The target is a phage tail protein from Enterobacterales.

Target sequence: MTEKYNLKALKAALLKSDEHVIEVPMFGTKTFIRRLKAAELQANEDGMKGAIESGDMNEAARLNVELLLSCFTTPDGNRIPAASLPTVDELLAAHDNPTLVEAISTVKRHAVGTLEDAEKN

Starting nanobody (VHH), numbered sequentially along the chain: EVQLVESGGGLVQPGGSLTLSCAASGSLFELTLFAWYRQAPGKKRELVAEIFGTGHTNYMDSVKGRFTISRDNAKNSVYLQMNSLRAEDTAVYYCAAEDIFLGNMGYSHWGQGTLVTVSS

The two are predicted to dock like this:
């Protein structure tokens, strides 16, 4: 049996991913954000659609702030424990909507690969 | 729902100036991210400039120093001031918007476009 096509090793390799961590100034400080996985982005889009269809704009805002908070990492790309981050309610209470919208747009654009062009400018 | 109408395109000589306008209708203008895109014949659509609700702006390299994007929240309008125009700026220019509450990726609302032709 040759080692060239180890199917168990192939499955593991196909599931490995790069977090694609970048440094971004947000909320007046240096932050690091990872790139959202396709499943995370799809779940947010589904939840947003449902909230908008039901007219629940507070839920729509909360879903996006949840997504934003999930993106913060250490410089090395490690996830940050929830106790070390503000809650959704704390972040909503601390910032105006334009500030939150810009932060949320930044993480969504990083997720689709368009942020790098904007950052270079 | 946001609806966008561009205006201000036309024929202009190299070195000239032109101001594009984008009238936005909708209840959430101040939360909306706006951009100008352009598409020359046979080319892919490209981001020219964008402006956030915070007032922060970004520009493509080839237009930096020549183009200025701005917004007037009281008039629900976005502008692109284009100076020192070159033949390579010839394109259909599109106003684009993304509303945070729609959950869309990238810019999800587009105008019909306005043609800018730079020719002697």
């Amino acid at each position: 049996m040759t080692e060239k096509y180890n199917l168990k090793a192939l499955k593991a390799a196909l599931l490995k991913s790069d977090e694609h961590v970048i440094e971004v100034p947000m909320f007046g400080t240096k932050t690091f954000i990872r790139r959202l996985k396709a499943a995370e982005l799809q779940a947010n889009e589904d939840g947003m659609k449902g909230a908008i269809e039901s007219g629940d704009m507070n839920e729509a805002a909360r879903l996006n702030v949840e997504l934003l908070l999930s993106c913060f990492t250490t410089p090395d790309g490690n996830r940050i424990p929830a106790a070390s981050l503000p809650t959704v309610d704390e972040l909503l209470a601390a910032h105006d909507n334009p500030t939150l919208v810009e932060a949320i747009s930044t993480v969504k654009r990083h997720a689709v690969g368009t942020l790098e062009d904007a950052e270079k400018n | 729902e946001v609806q966008l109408v561009e205006s201000g395109g036309g024929l202009v000589q190299p070195g000239g100036s032109l101001t594009l306008s984008c009238a936005a209708s909708g209840s959430l203008f101040e939360l909306t991210l706006f951009a100008w895109y352009r598409q020359a014949p046979g080319k892919k659509r490209e981001l020219v400039a964008e402006i956030f609700g915070t007032g922060h702006t970004n520009y493509m390299d080839s237009v930096k120093g020549r183009f200025t994007i701005s917004r007037d929240n009281a008039k629900n309008s976005v502008y692109l001031q284009m100076n020192s125009l070159r033949a390579e700026d010839t394109a259909v220019y599109y106003c684009a918007a993304e509303d945070i509450f729609l959950g869309n990726m990238g810019y999800s609302h587009w105008g019909q476009g306005t043609l800018v032709t730079v020719s002697s």

All structures and binding outcomes here are computed predictions, not experimental measurements.

## Mutant 1: G103V and M105G

Both edits are in the binder's CDR3, where G103 grazes target M48 and K108, and M105 rests on target L41 and V112. With G103V and M105G, the binder is predicted to bind more avidly, and this mutant becomes the current lead.

The pose shifts, and binder I100 loses its backbone hydrogen bond to target N64. V103 only brushes target K108, while G105 lies lightly against K108, R109, V112 and T114. These contacts don't explain the gain, though the loop may sit more comfortably without the methionine.

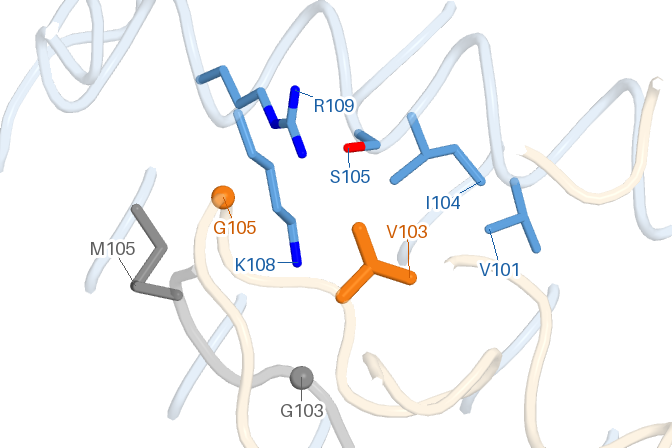
M105G and G103V near target V101, K108 and R109, with the old binder laid onto the new pose, old side chains in gray, new ones in orange and target residues in blue. The close-ups each come from a single predicted structure, whose polar contacts are dashed; the discussion ignores those that don't recur across predictions.

## Mutant 2: H56R

H56R replaces a CDR2 histidine that lies against target E102 and hydrogen-bonds to it. From what the model says, the edit likely diminishes binding, so H56 stays.

R56 forms a salt bridge with E102, and binder V103 gains packing against target E45. However, binder T54 and L102 lose their packing against target E102 and I52, respectively. The longer side chain probably makes its charge pair at the expense of the surrounding fit.

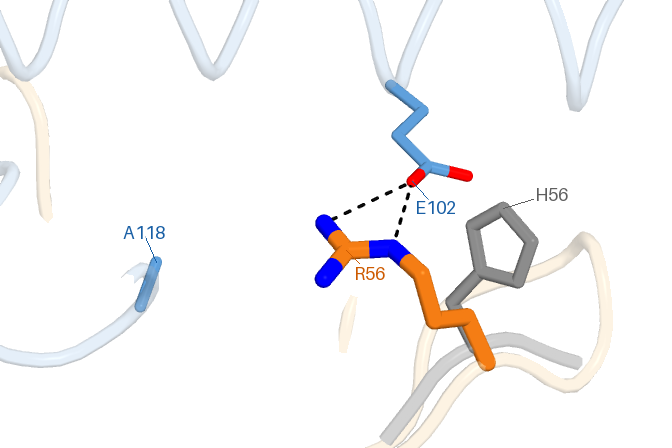
H56R with target E102 and A118.

## Mutant 3: T54R and Y107L

In CDR2, T54 sits against target P98 and E102 and hydrogen-bonds to the latter; in CDR3, Y107 hydrogen-bonds to target R109. With the current lead as the baseline, T54R plus Y107L sharply lowers predicted affinity, and neither is kept.

The model cannot place this mutant reliably. Arginine may be too long for the threonine's site, and leucine cannot make the tyrosine's hydrogen bond, so either could be responsible.

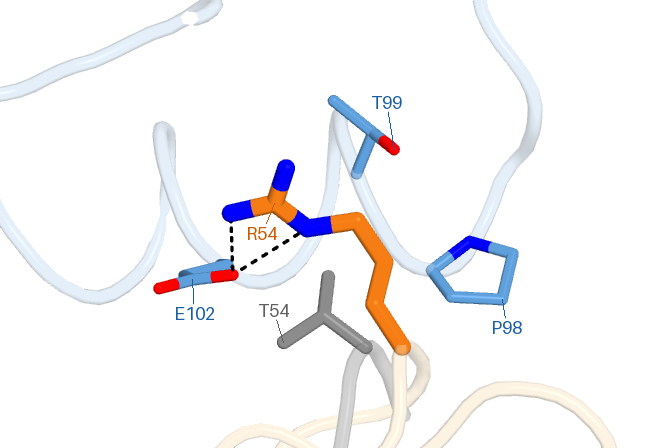
T54R beside target P98, T99 and E102.

## Mutant 4: T32K

T32, in CDR1, has no persistent contact with the target. The T32K variant is predicted to be a weaker binder than the current lead and is set aside.

Its pose is uncertain, so contacts offer no explanation. A long, charged side chain here might disturb how CDR1 sits.

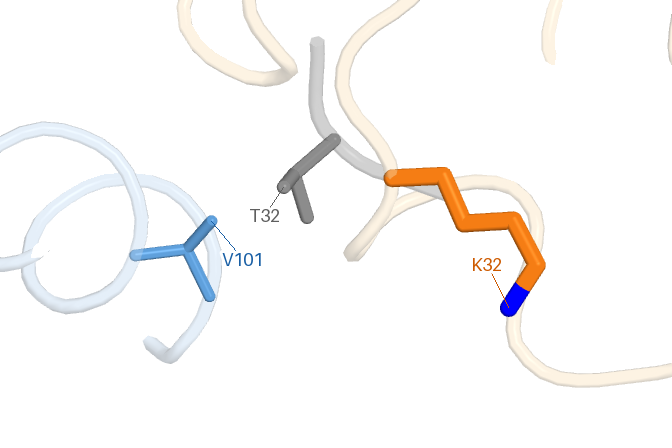
T32K with target V101.

## Mutant 5: L33Y and F101H

L33 in CDR1 just reaches target S105 and R109, while F101 in CDR3 nestles against target M57 and A60. Carrying L33Y and F101H, the binder is expected to bind far worse than the current lead, and both edits are dropped.

No dependable pose emerges. Polar histidine plausibly suits that hydrophobic patch less well than phenylalanine, and tyrosine may crowd position 33, but the effects can't be separated.

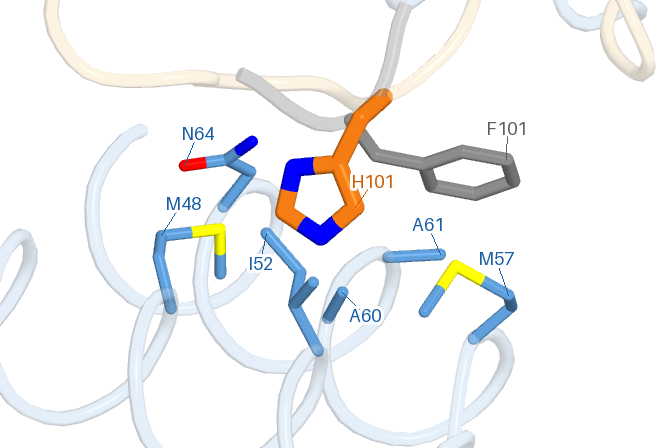
F101H among target M48, I52, M57 and A60, with the mutant laid onto the earlier design's pose.

## Mutant 6: F52T and Y107F

The ring of F52 in CDR2 leans on target E102, and binder Y107 has its hydrogen bond to target R109. With F52T and Y107F, the modelled binder holds the target much less firmly, leaving the current lead unchanged.

The model is unsure where this mutant sits. Threonine gives up a broad packing surface and phenylalanine lacks the tyrosine hydroxyl, and either loss could matter.

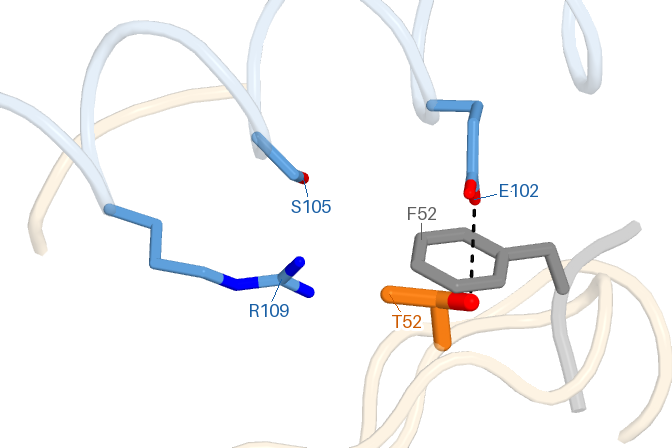
F52T near target E102, S105 and R109.

## Mutant 7: Y107G

Y107G removes the CDR3 side chain that hydrogen-bonds to target R109. With this edit, the prediction is that the binder binds far less avidly, so Y107 is retained.

There is no trustworthy pose to inspect, but this time the loss belongs to position 107 alone. The tyrosine probably helps hold R109, and glycine may also loosen the loop.

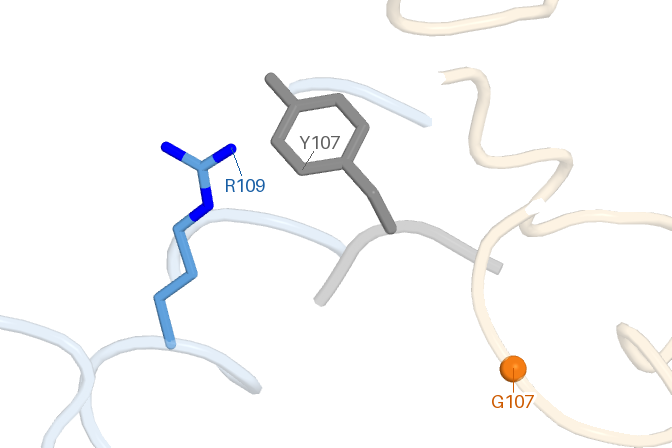
Y107G and target R109, with the mutant laid onto the earlier design's pose.

## Mutant 8: F52N and G105Y

Binder F52 lies against target E102, and binder G105 skims target K108, R109, V112 and T114. According to the model, F52N with G105Y likely diminishes binding greatly, and the pair is discarded.

The binding geometry is unresolved. Asparagine may be a poor substitute for the aromatic face at 52, or tyrosine may not fit where CDR3 runs close to the target.

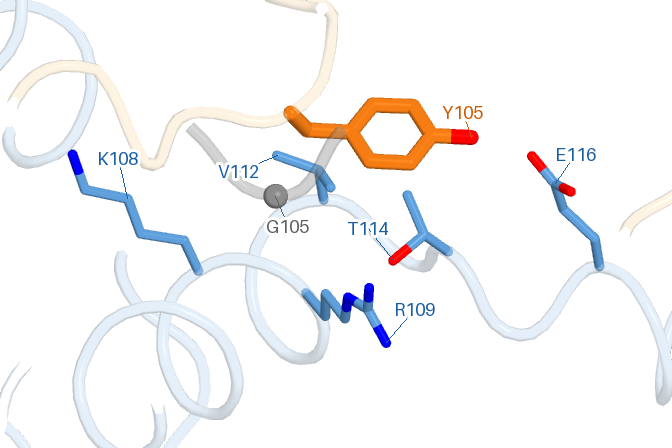
G105Y near target K108, R109, V112 and T114, with the mutant laid onto the earlier design's pose.

## Mutant 9: T54H

T54H puts a ring where the CDR2 threonine fits against target P98 and E102. Relative to the current lead, it lowers computed affinity, and T54 stays.

H54 keeps the hydrogen bond to E102 but now rests on P98 and T99. The pose shifts: binder L102 leaves target I52, meets S105 and makes a backbone hydrogen bond to K108. Extra bulk at 54 seems to displace the binder enough to rearrange CDR3 contacts.

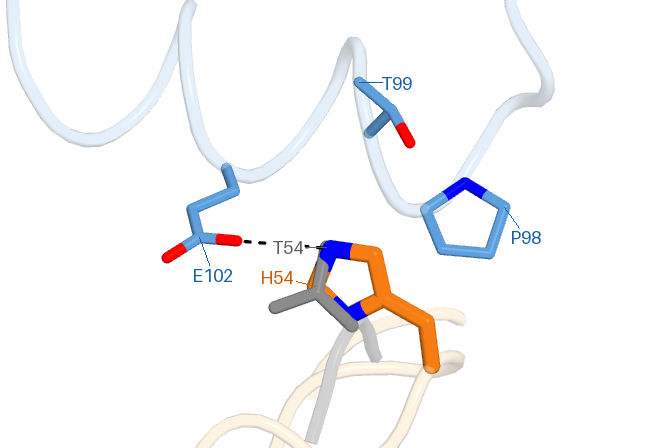
T54H beside target P98, T99 and E102.

## Mutant 10: L28F

L28, in CDR1, makes no lasting contact with the target. The L28F variant is a stronger predicted binder than the current lead and takes its place.

F28 makes glancing contact with target M57, while binder L102 loses its packing against target I52. The larger ring may help cover the edge of the hydrophobic patch, although so light a contact hardly explains the gain.

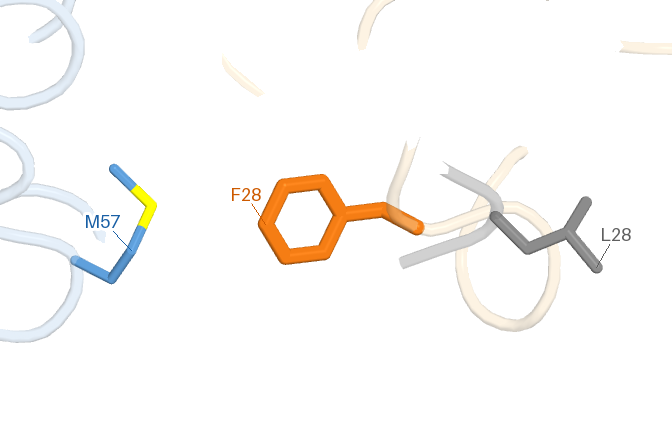
L28F and target M57, with the old binder laid onto the new pose.

## Mutant 11: L31R and Y59I

L31 in CDR1 sits on target N97 and P98, and Y59 in CDR2 grazes target N121. Carrying L31R and Y59I, the binder is predicted to bind far worse than the current lead, so neither goes forward.

The model finds no convincing placement. Since L31 has the closer contact, a long, charged arginine there is a reasonable suspect, but losing the tyrosine could also unsettle CDR2.

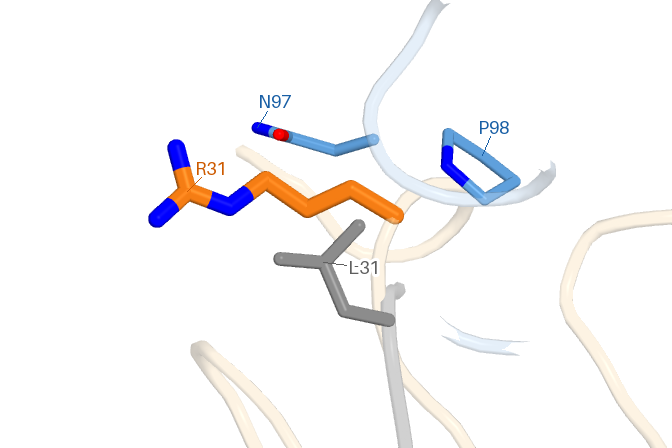
L31R with target N97 and P98.

## Mutant 12: F52Y and T54R

These CDR2 edits alter residues that both contact target E102, with T54 also touching target P98. With F52Y and T54R, the binder is expected to hold the target much less firmly, and the current lead stands.

No reliable pose is available. Both mutants containing R54 fare badly, which, alongside T54H, suggests limited room there. The added hydroxyl at 52 may contribute too.

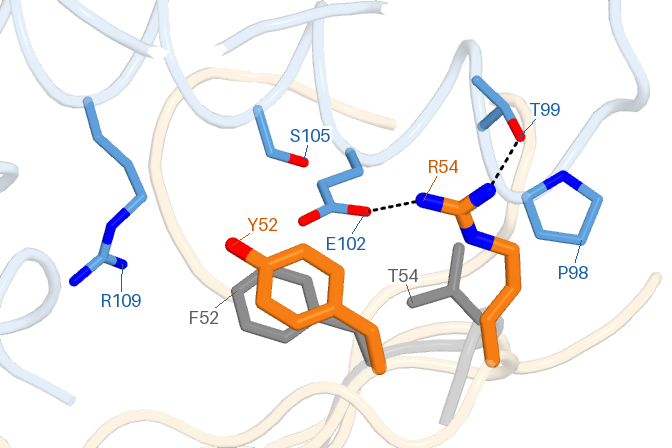
T54R and F52Y near target P98, E102, S105 and R109.

## Mutant 13: L33P and V103F

L33 in CDR1 lightly contacts target V101, S105 and R109, and V103 in CDR3 brushes target N44, E45 and K108. With L33P and V103F, the binder is predicted to bind far more avidly, making this the current lead.

F103 lies against K108, probably using the lysine's aliphatic stem, while P33 only grazes V101. Binder F52 gains packing against target R109, and binder L102 returns to target I52. Proline may stiffen CDR1 or make room for a closer approach, but neither edit can be credited alone.

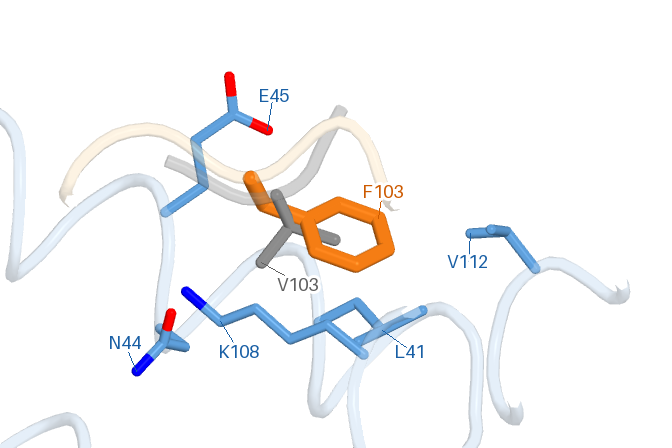
V103F among target L41, N44, E45, K108 and V112.

## Mutant 14: T57D and E98W

T57 in CDR2 has no consistent target contact, whereas E98 in CDR3 hydrogen-bonds to target S105 and forms a salt bridge with R109. Against the current lead, T57D plus E98W greatly lowers predicted affinity, and both are dropped.

D57 remains unengaged, and W98 spreads over target S105, K108 and R109. Binder I100 gains contacts, but F52, F101 and F103 lose their packing against target R109, I52 and K108, respectively. The likeliest reading is that added bulk cannot replace the charge pair and disturbs its neighbours.

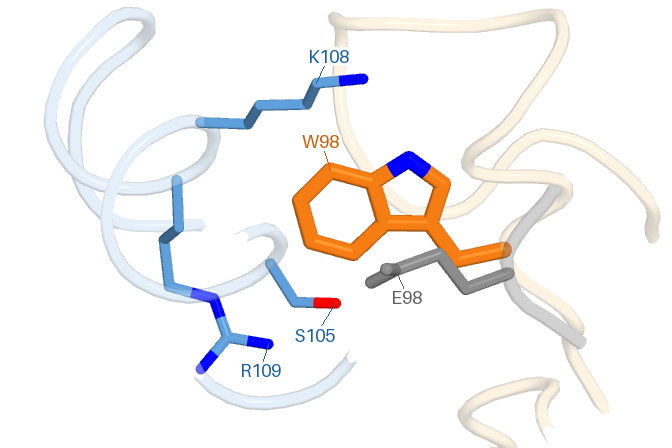
E98W with target S105, K108 and R109.

## Mutant 15: L31S and F103D

Binder L31 rests on target N97 and P98, and binder F103 on target K108. The variant with L31S and F103D is about the same as the current lead in predicted binding and does not replace it.

S31 contacts target N97 and V101, while D103 only skims K108. Binder P33 settles against V101, and binder I100 gains packing with target I104 and a backbone hydrogen bond to N64, though binder F101 loses target I52. Gains may offset losses, and neither large side chain appears indispensable.

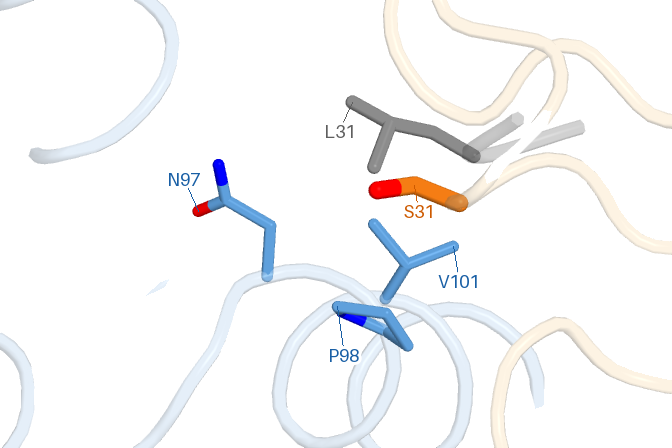
L31S near target N97, P98 and V101.

## Mutant 16: H56D and E98S

Binder H56 hydrogen-bonds to target E102, and binder E98 engages target S105 and R109. Carrying H56D and E98S, the binder is modelled as binding far worse than the current lead, so both are rejected.

The pose is too uncertain to read, but electrostatics could count against either edit. Aspartate would put a negative charge beside E102, and serine cannot form the salt bridge to R109.

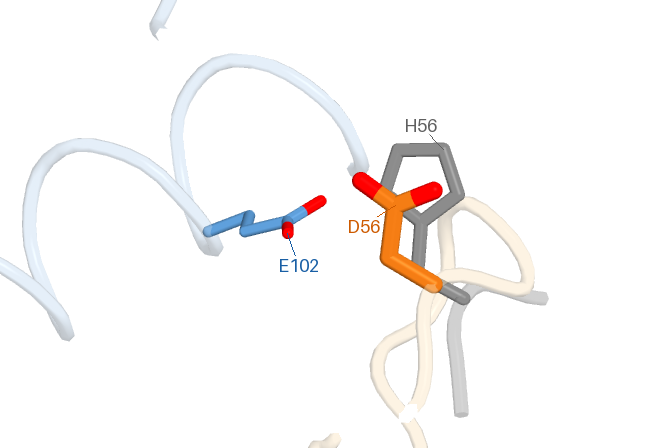
H56D with target E102.

## Mutant 17: Y59F and G105H

Y59 in CDR2 just reaches target N121, and G105 in CDR3 now makes a backbone hydrogen bond to target T114. With Y59F and G105H, the binder is predicted to hold the target less firmly, and neither is kept.

F59 makes a backbone hydrogen bond to N121, and binder T54 picks up target T99. H105 leans on target V112, but the bond to T114 is gone. A side chain at 105 may keep the backbone from approaching closely, consistent with the methionine and tyrosine variants, though this position is never edited alone.

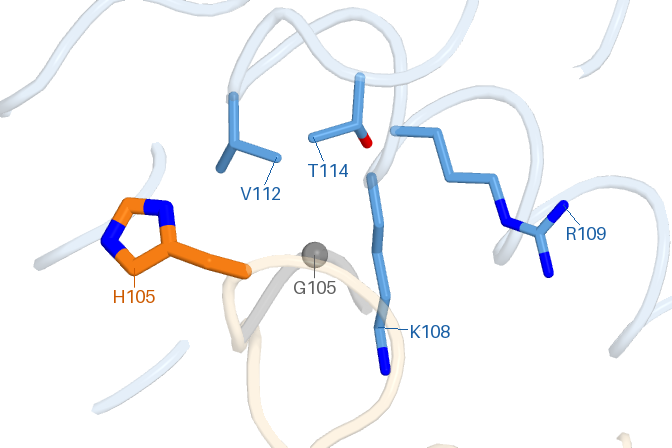
G105H near target K108, R109, V112 and T114.

## What this target wants from a binder

The best design overall is mutant 13, which carries L28F, L33P, G103F and M105G relative to the start and is predicted to bind far better.

Final sequence: EVQLVESGGGLVQPGGSLTLSCAASGSFFELTPFAWYRQAPGKKRELVAEIFGTGHTNYMDSVKGRFTISRDNAKNSVYLQMNSLRAEDTAVYYCAAEDIFLFNGGYSHWGQGTLVTVSS

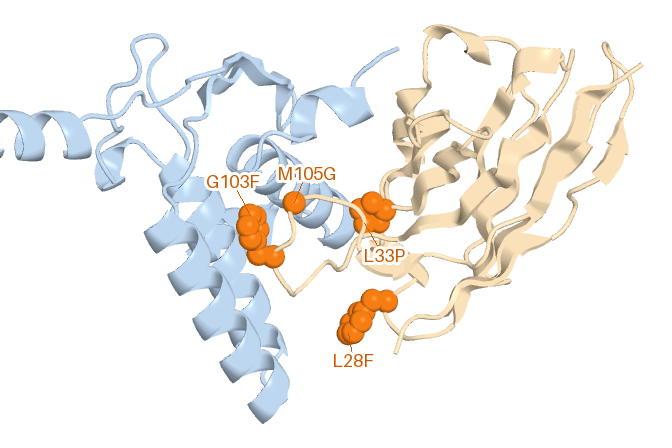
The whole final complex, with the target in pale blue, the binder in pale orange and the side chains that differ from the start as orange spheres.

The predictions favor a precise polar fit along the target's helical surface from N97 to T114. Target R109 is met by acidic side chains at binder 50 and 98 and a hydrogen-bonding tyrosine at 107. Target E102 is best served by a compact threonine at 54 and histidine at 56, with binder F52 lying across both E102 and R109. Single edits support the choices at 54, 56 and 107; the evidence at 52 and 98 comes from paired edits, and E50 is untested.

They also favor a hydrophobic CDR3 tip, with I100 on target V101, F101 against M48, I52, M57 and A60, and L102 on K49 and I52. Phenylalanine is preferred to leucine at binder 28. P33, F103 and G105 each arrive in a favorable pair, although positions 31 and 103 together accept serine and aspartate with little predicted change.

The predictions argue against extra bulk at binder 54, arginine at 56, lysine at 32 and losing the tyrosine at 107. Less directly, they discourage replacing F52, E98 or F101, or putting a large side chain at 105. A new salt bridge or hydrogen bond is not enough to raise predicted affinity if the surrounding fit suffers.